The binder covered a patch of helices, strands and loops on the PTS sorbitol transporter subunit IIA of an unclassified Lactobacillus. This surface combined hydrophobic side chains with polar and charged ones, several of them acidic.

Target sequence: MEFKTKITRIGSDALKAEDQMIVLFGTAVTDEIAEVSLGQEFIDPSTQKKFTIEAGDSILIGSKKYLVNYVGRMTQENMRSIGHVNLIFNTTDNHLASAVYLDGEMDPADISLGTIITYAKS

Starting binder, an 89-residue helical miniprotein: QRVEDELESLAELVIIVLSKSGRISEKVARSLLDLLDALMDTVRDEDEAEDAFETFVDKIEEALTDDGELDIEAMIQVLQQVARQRNEQ

In silico complex, binder last:
Amino acid sequence: MEFKTKITRIGSDALKAEDQMIVLFGTAVTDEIAEVSLGQEFIDPSTQKKFTIEAGDSILIGSKKYLVNYVGRMTQENMRSIGHVNLIFNTTDNHLASAVYLDGEMDPADISLGTIITYAKS
Amino acid sequence: QRVEDELESLAELVIIVLSKSGRISEKVARSLLDLLDALMDTVRDEDEAEDAFETFVDKIEEALTDDGELDIEAMIQVLQQVARQRNEQ
Repeated sequence: MEFKTKITRIGSDALKAEDQMIVLFGTAVTDEIAEVSLGQEFIDPSTQKKFTIEAGDSILIGSKKYLVNYVGRMTQENMRSIGHVNLIFNTTDNHLASAVYLDGEMDPADISLGTIITYAKS
Repeated sequence: QRVEDELESLAELVIIVLSKSGRISEKVARSLLDLLDALMDTVRDEDEAEDAFETFVDKIEEALTDDGELDIEAMIQVLQQVARQRNEQ
């Protein structure tokens, strides 16, 4: 089962290429969190509570595919409830509880309002 | 367990927000994340998790400049509200 979200908001500090990290939220947040994060909404809202993700899955940002290397323990629960995940690029540091670690570098140019993020099994 | 994971997730988010907003340097953020990991490795139950979280907040306040402490409390309160919304679905 695939899960698709759409980027609905881009905070002014959300896409700092040097960080190689993207913070995503699906709910209303404070101005402080909003400024550093991306808003995402499930294309089919009924699928959000069924969200799953495991190492070996893939995330597509638009058409660019990233392999999931590691999934933090809180990721599924936070995605199911508030649409929150931290996408961590090009590192194997599995320190964060609510994060997905991806193989490859993030390019801020790949993300704009309306960009589709696909969370794909296998 | 679950409470420990929730508190760790909230603390990590605070550090990330501070780093991406420019309130702390990347070097300080990494140091705080390492401290959080060390503190949470010692946690055995819910009471210890809450104590570790309080210790962690104190360390964040020590790492900030003089005009940062109020913003941290506001962010913690909002993150706690977000966690409450998560429990209510």

Nothing was measured: all structures and binding outcomes were computed. Each design was made from the best so far, called the working design, and its mutations were kept only where stated.

## Design 1: S9R+R86Y

Binder Ser9, in helix 1, touched target Met74 and hydrogen-bonded to Asn78. Binder Arg86, in helix 4, formed a salt bridge with target Glu77 and touched Ser81. With both replaced, this was likely a poorer binder than the start. It could not be placed reliably on the target, and neither mutation could be blamed alone.

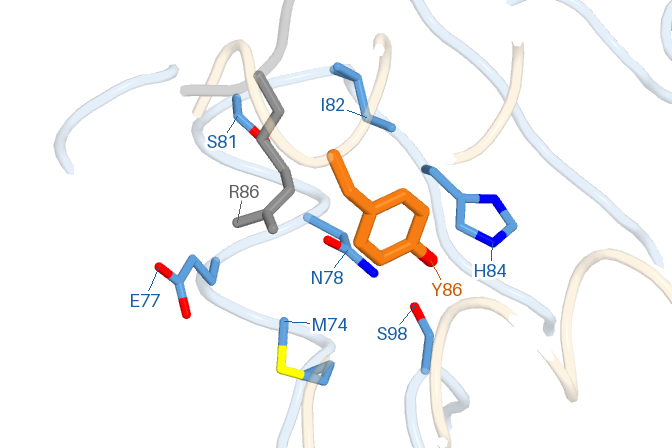
R86Y overlaid on the earlier pose near target Glu77 and Ser81, with the old side chain gray, the new one orange and target residues blue. Only one of the repeated predictions is pictured each time, with dashes for its possible hydrogen bonds; a bond that most other predictions lack is treated as absent in the text.

## Design 2: D37Q

Binder Asp37, in helix 2, had no consistent target contact. When glutamine was tried, predicted binding held steady. Gln37 only grazed target His95, probably too lightly to matter.

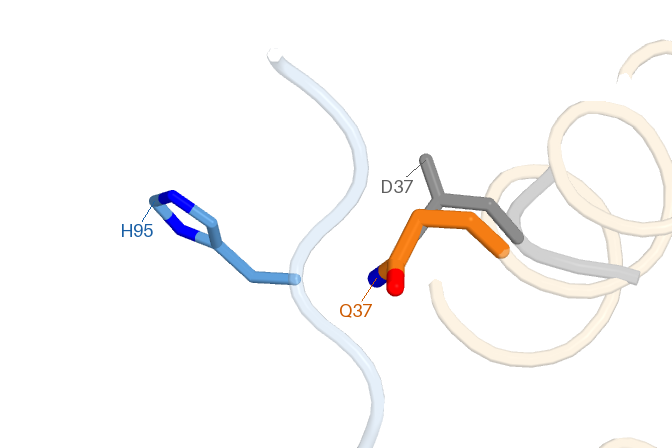
D37Q beside target His95.

## Design 3: D34E

Binder Asp34, also in helix 2, lacked a regular partner on the target. The glutamate variant was predicted to bind about as well. The longer acid just reached target Asn94, apparently adding little.

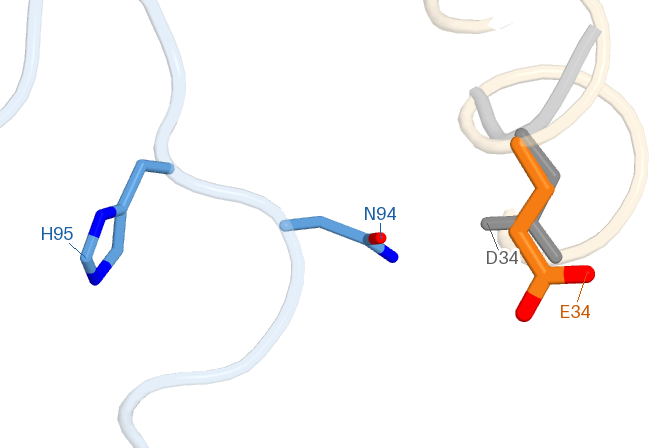
D34E near target Asn94 and His95.

## Design 4: I16Y

Binder Ile16, in helix 1, rested against target Met21. Modelling I16Y suggested far poorer binding. No reliable bound arrangement emerged, but a large ring with a polar tip may not have fitted this hydrophobic site.

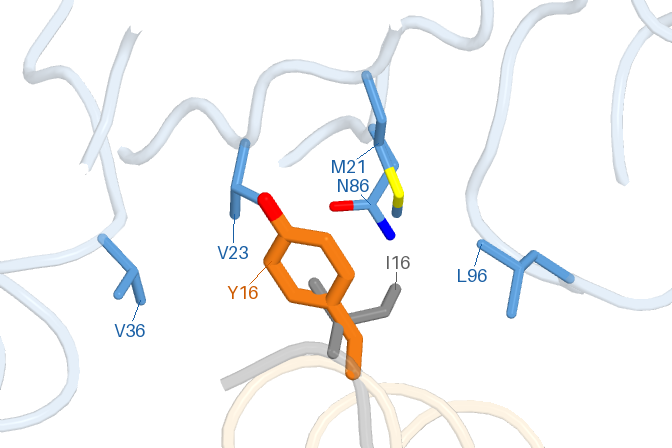
I16Y among target Met21, Val23, Val36, Asn86 and Leu96.

## Design 5: V78I

Binder Val78, in helix 4, lay against target Thr30. With isoleucine, the binder was a comparable predicted hit to the working design. Ile78 kept the same contact, suggesting room for an extra methyl group but no reward for it.

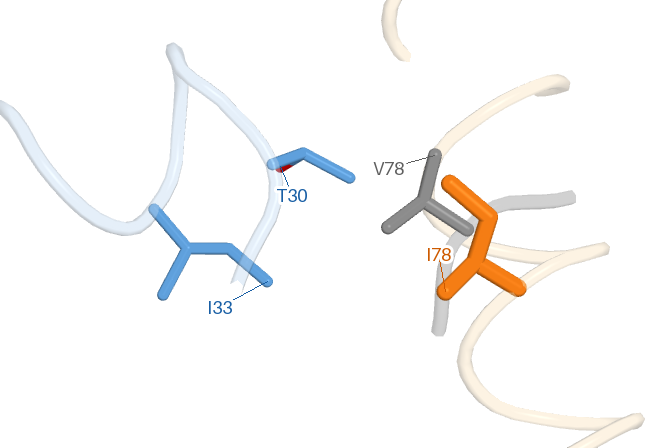
V78I near target Thr30 and Ile33.

## Design 6: S21T

Binder Ser21, in helix 1, brushed target Asp13, Lys16 and Val36. Changing it to threonine loosened the modelled grip. Thr21 no longer reached target Lys16, binder Ser9 lost its hydrogen bond to target Asn78, and binder Val78 left target Thr30. The branched side chain may have shifted how the binder sat.

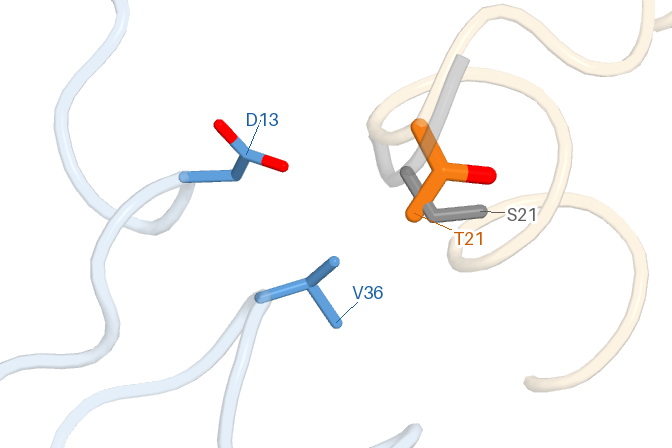
S21T near target Asp13 and Val36.

## Design 7: E12D

Binder Glu12, in helix 1, lay across target Leu96 and Ala97 and hydrogen-bonded to the Ala97 backbone. E12D likely made a poorer binder than the working design. Asp12 kept the bond but lost the packing against Ala97, suggesting that length mattered even at equal charge.

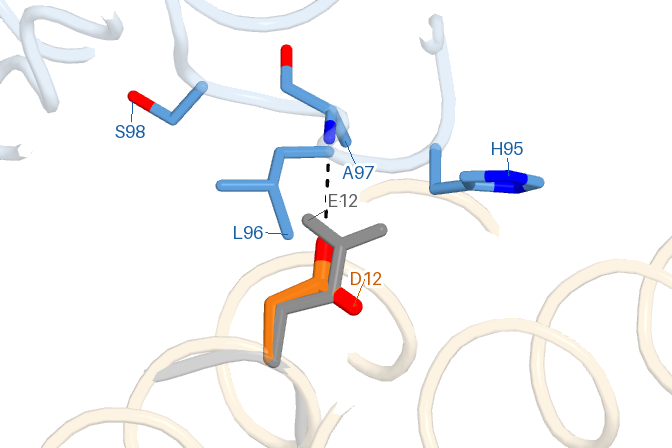
E12D beside target Leu96, Ala97 and Ser98.

## Design 8: S19Y+E26R

Neither binder Ser19, in helix 1, nor Glu26, in helix 2, consistently touched the target. With tyrosine and arginine in their places, predicted binding rose, and both mutations were kept.

Tyr19 leaned on target Asp19, while Arg26 hydrogen-bonded to the backbone of target Glu18 and Asp19, although binder Val78 and Arg86 lost contacts. The ring's added surface and the positive charge near an acidic stretch were both plausible gains, but they were not separated.

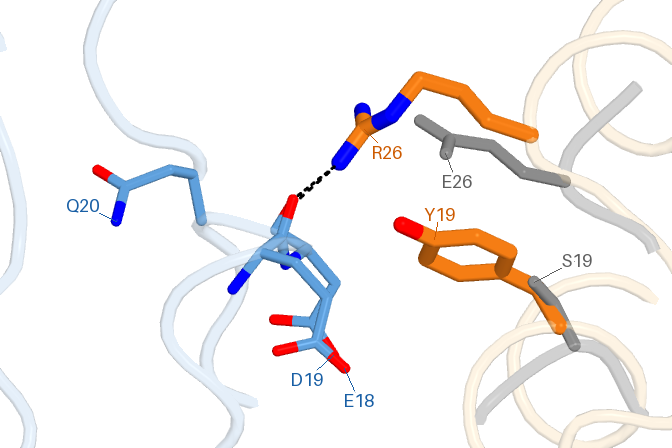
S19Y+E26R near target Glu18, Asp19 and Gln20.

## Design 9: D5Q

Binder Asp5, in helix 1, touched target Arg73 and Met74 and formed a salt bridge with the arginine. The D5Q variant was expected to bind about the same. Gln5 kept the packing without the bridge, and binder Val78 regained target Thr30, so the charge pair seemed dispensable.

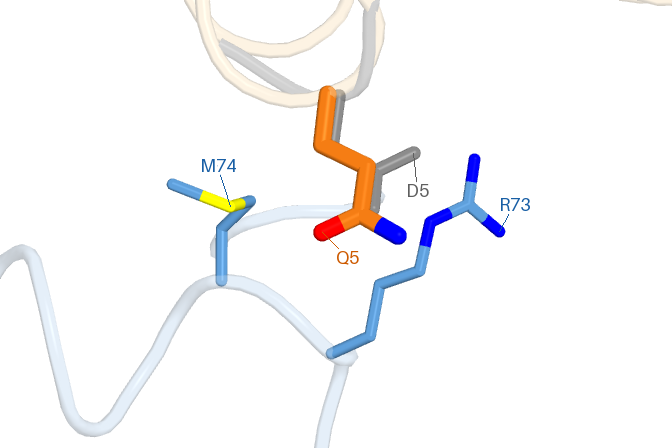
D5Q beside target Arg73 and Met74.

## Design 10: S9N+Y19K

Binder Ser9 now only skimmed target Met74, Asn78, Ala97 and Ser98, while binder Tyr19 rested on target Asp19. The calculation for S9N+Y19K pointed to poorer binding. Asn9 settled against target Met74, but Lys19 scarcely reached target Asp19 and Met21. Losing the ring may have hurt, as may enlarging position 9.

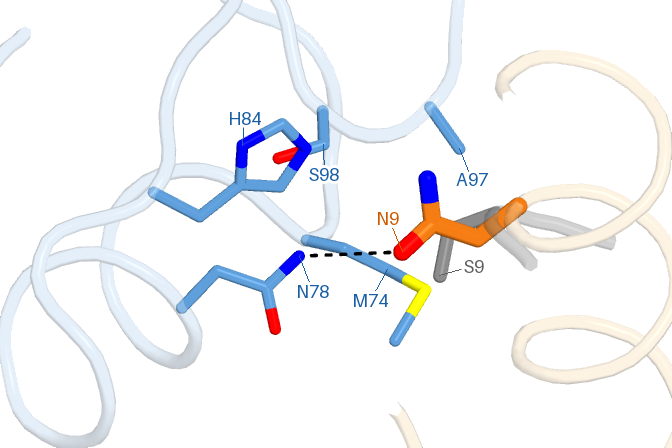
S9N among target Met74, Asn78, Ala97 and Ser98.

## Design 11: R30G

Binder Arg30, in helix 2, formed a salt bridge with target Asp93. With glycine, the binder matched the working design in predicted strength. The bridge vanished, but binder Val78 and Leu79 picked up target Thr30 and Ile33 respectively, perhaps compensating.

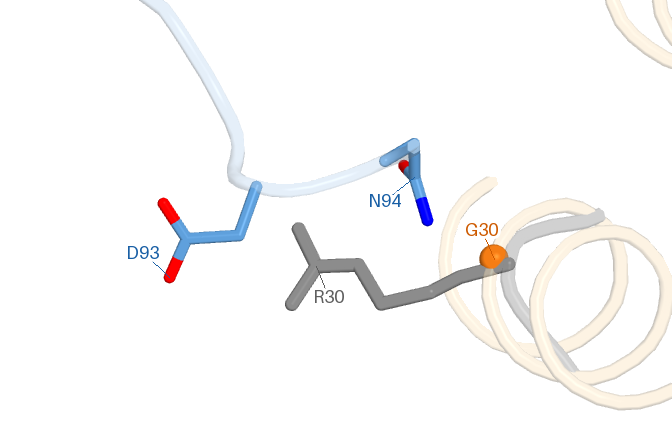
R30G near target Asp93 and Asn94.

## Design 12: R2E

Binder Arg2, in helix 1, lay against target Glu77 in a salt bridge. Reversing its charge left the computed grip as it was. Glu2 made no lasting contact, while binder Arg30 gained a hydrogen bond to target Asn94 and helix 4 gained packing. This bridge also appeared replaceable.

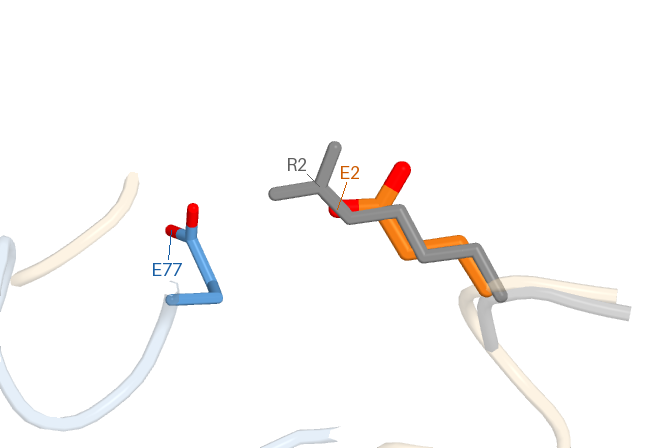
R2E near target Glu77.

## Design 13: E8Q+L33F

Binder Glu8, in helix 1, grazed target Arg73, and binder Leu33, in helix 2, touched target Leu96. E8Q+L33F likely made a better binder, and became the working design.

Gln8 hydrogen-bonded to target Arg73, Phe33 covered target Asn94 as well as Leu96, and binder Ile16 gained target Asn86. The broader ring may have suited that loop, though either mutation could have supplied the benefit.

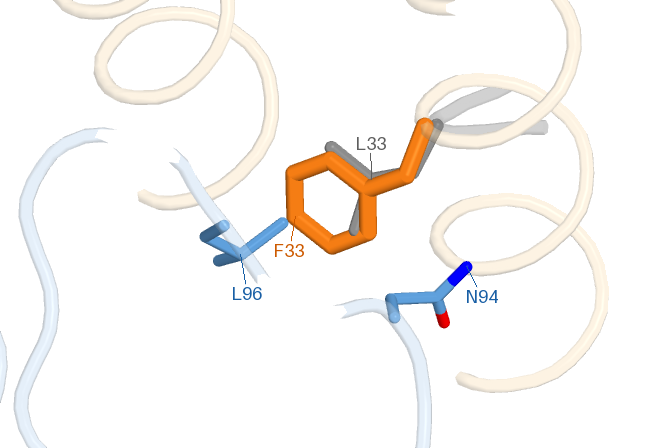
L33F beside target Asn94 and Leu96.

## Design 14: R30N+D34K

Binder Arg30 paired with target Asp93, and binder Asp34 now hydrogen-bonded to target Asn94. When R30N+D34K was tried, modelled binding stayed level. Asn30 brushed target Asn94, and Lys34 took over the salt bridge to Asp93, suggesting that either helical turn could supply the charge.

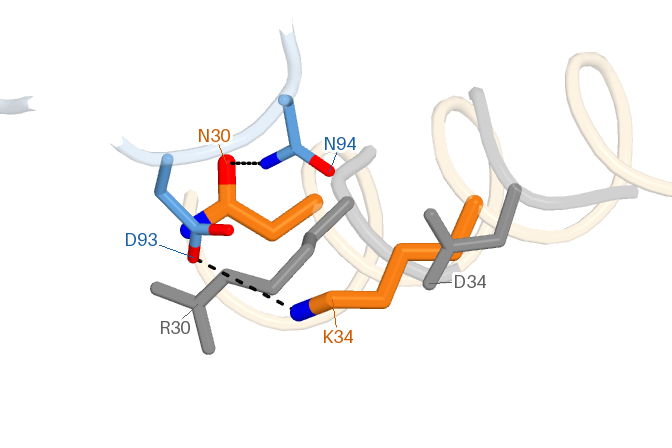
R30N+D34K near target Asp93 and Asn94.

## Design 15: E12D+D34K

Binder Glu12 still held target Leu96 and Ala97, and binder Asp34 still bonded to target Asn94. The double variant was predicted to bind worse. Asp12 again lost packing against Ala97, and Lys34 hardly touched Asn94; new contacts from binder helix 4 did not make up the difference. Given design 7, E12D was the likelier cause.

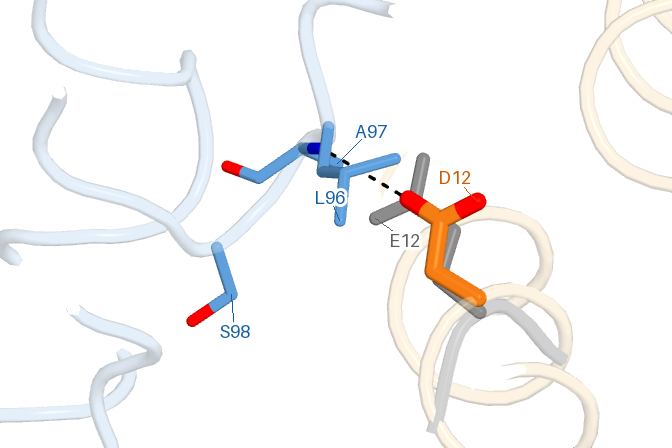
E12D near target Leu96, Ala97 and Ser98.

## Design 16: I76R

Binder Ile76, in helix 4, made no regular target contact. Modelling I76R suggested better binding, and the mutation was carried forward.

Arg76 did not engage the target either. Elsewhere, binder Leu13 gained target Ile33, and binder Val78 gained target Phe25 and Val29, while some contacts with target Met74 and Asp19 were lost. The binder may have settled differently, but no direct contact explained the gain.

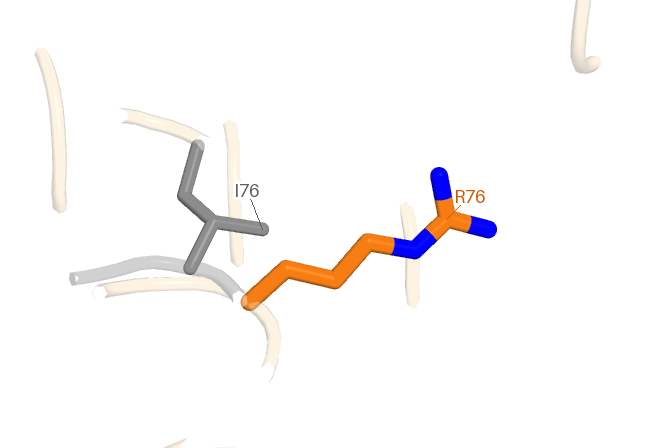
I76R, with no target residue close enough to draw.

## Design 17: V17L+M75F

Binder Val17, in helix 1, sat against target Ile33 and Val36, and binder Met75, in helix 4, against the same isoleucine. With both enlarged, the binder was a weaker predicted hit. Leu17 traded target Ile33 for Glu32, while Phe75 kept its partner. Despite gains elsewhere, binder Leu13 and Val78 also lost target Ile33, so the added bulk may have disturbed their packing.

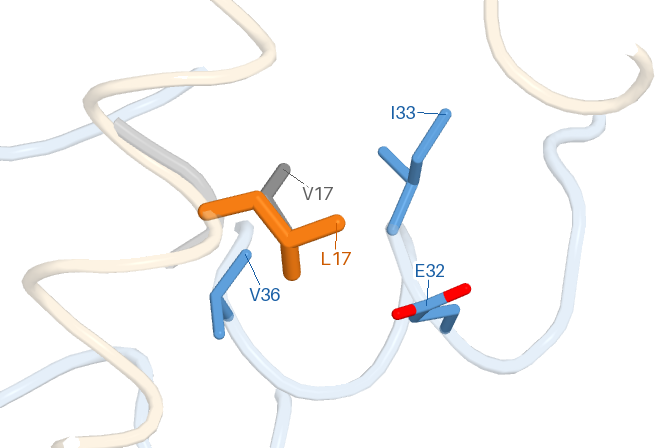
V17L beside target Glu32, Ile33 and Val36.

## Design 18: A11G

Binder Ala11, in helix 1, had no stable target contact. Changing it to glycine tightened the predicted grip, and the mutation was kept. Gly11 found no partner, but neighbouring Glu12 gained a hydrogen bond to target Ser98. Glycine usually destabilizes helices, yet here it may have allowed a useful adjustment.

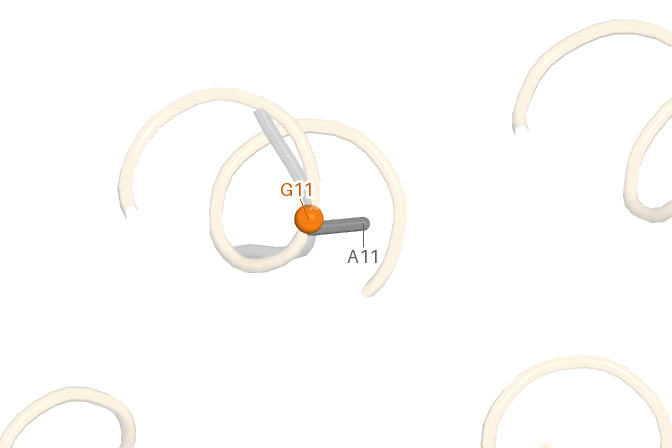
A11G, with no target residue close enough to draw.

## Design 19: D34K

Binder Asp34 hydrogen-bonded to target Asn94. The variant with D34K alone was expected to bind about equally well. Lys34 merely brushed that asparagine, implying that the bond contributed little.

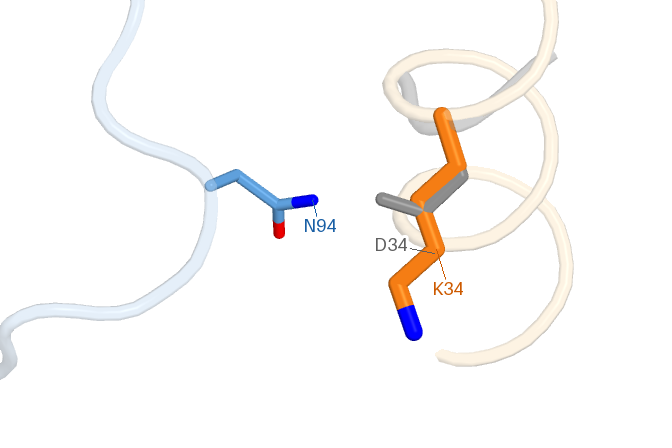
D34K near target Asn94.

## The final design

Design 18 was the best overall, with far better predicted binding than the start and a confidently modelled interface. It carried E8Q+A11G+S19Y+E26R+L33F+I76R.

Final sequence: QRVEDELQSLGELVIIVLYKSGRISRKVARSLFDLLDALMDTVRDEDEAEDAFETFVDKIEEALTDDGELDIEAMRQVLQQVARQRNEQ

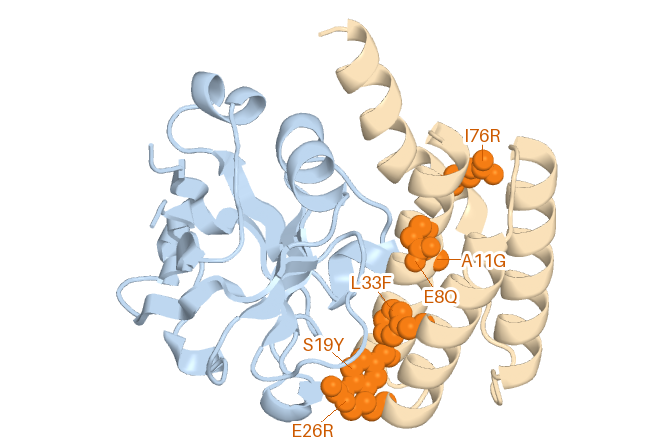
The final complex, with the target pale blue, the binder pale orange and side chains that differ from the start as orange spheres.

## What the target wanted

The predictions favored modestly sized hydrophobic side chains. Binder Leu13, Val17, Met75, Val78 and Leu79 together covered target Phe25, Val29, Ile33 and Val36, and binder Ile16 met target Met21. Binder position 12 favored glutamate over aspartate for reaching along the target's Leu96–Ser98 loop. Binder Lys20, never varied, bonded to the backbone of target Ala14 and Met21 and paired with Asp19.

Aromatics at binder positions 19 and 33 were favored alongside Arg26 and Gln8 respectively, as were Gly11 and Arg76 outside the contact surface. Individual salt bridges from binder positions 2, 5 and 30 appeared optional.

The predictions argued most strongly against tyrosine at binder position 16, and also against threonine at 21, joint enlargement of 17 and 75, and both pairs of mutations that enlarged Ser9.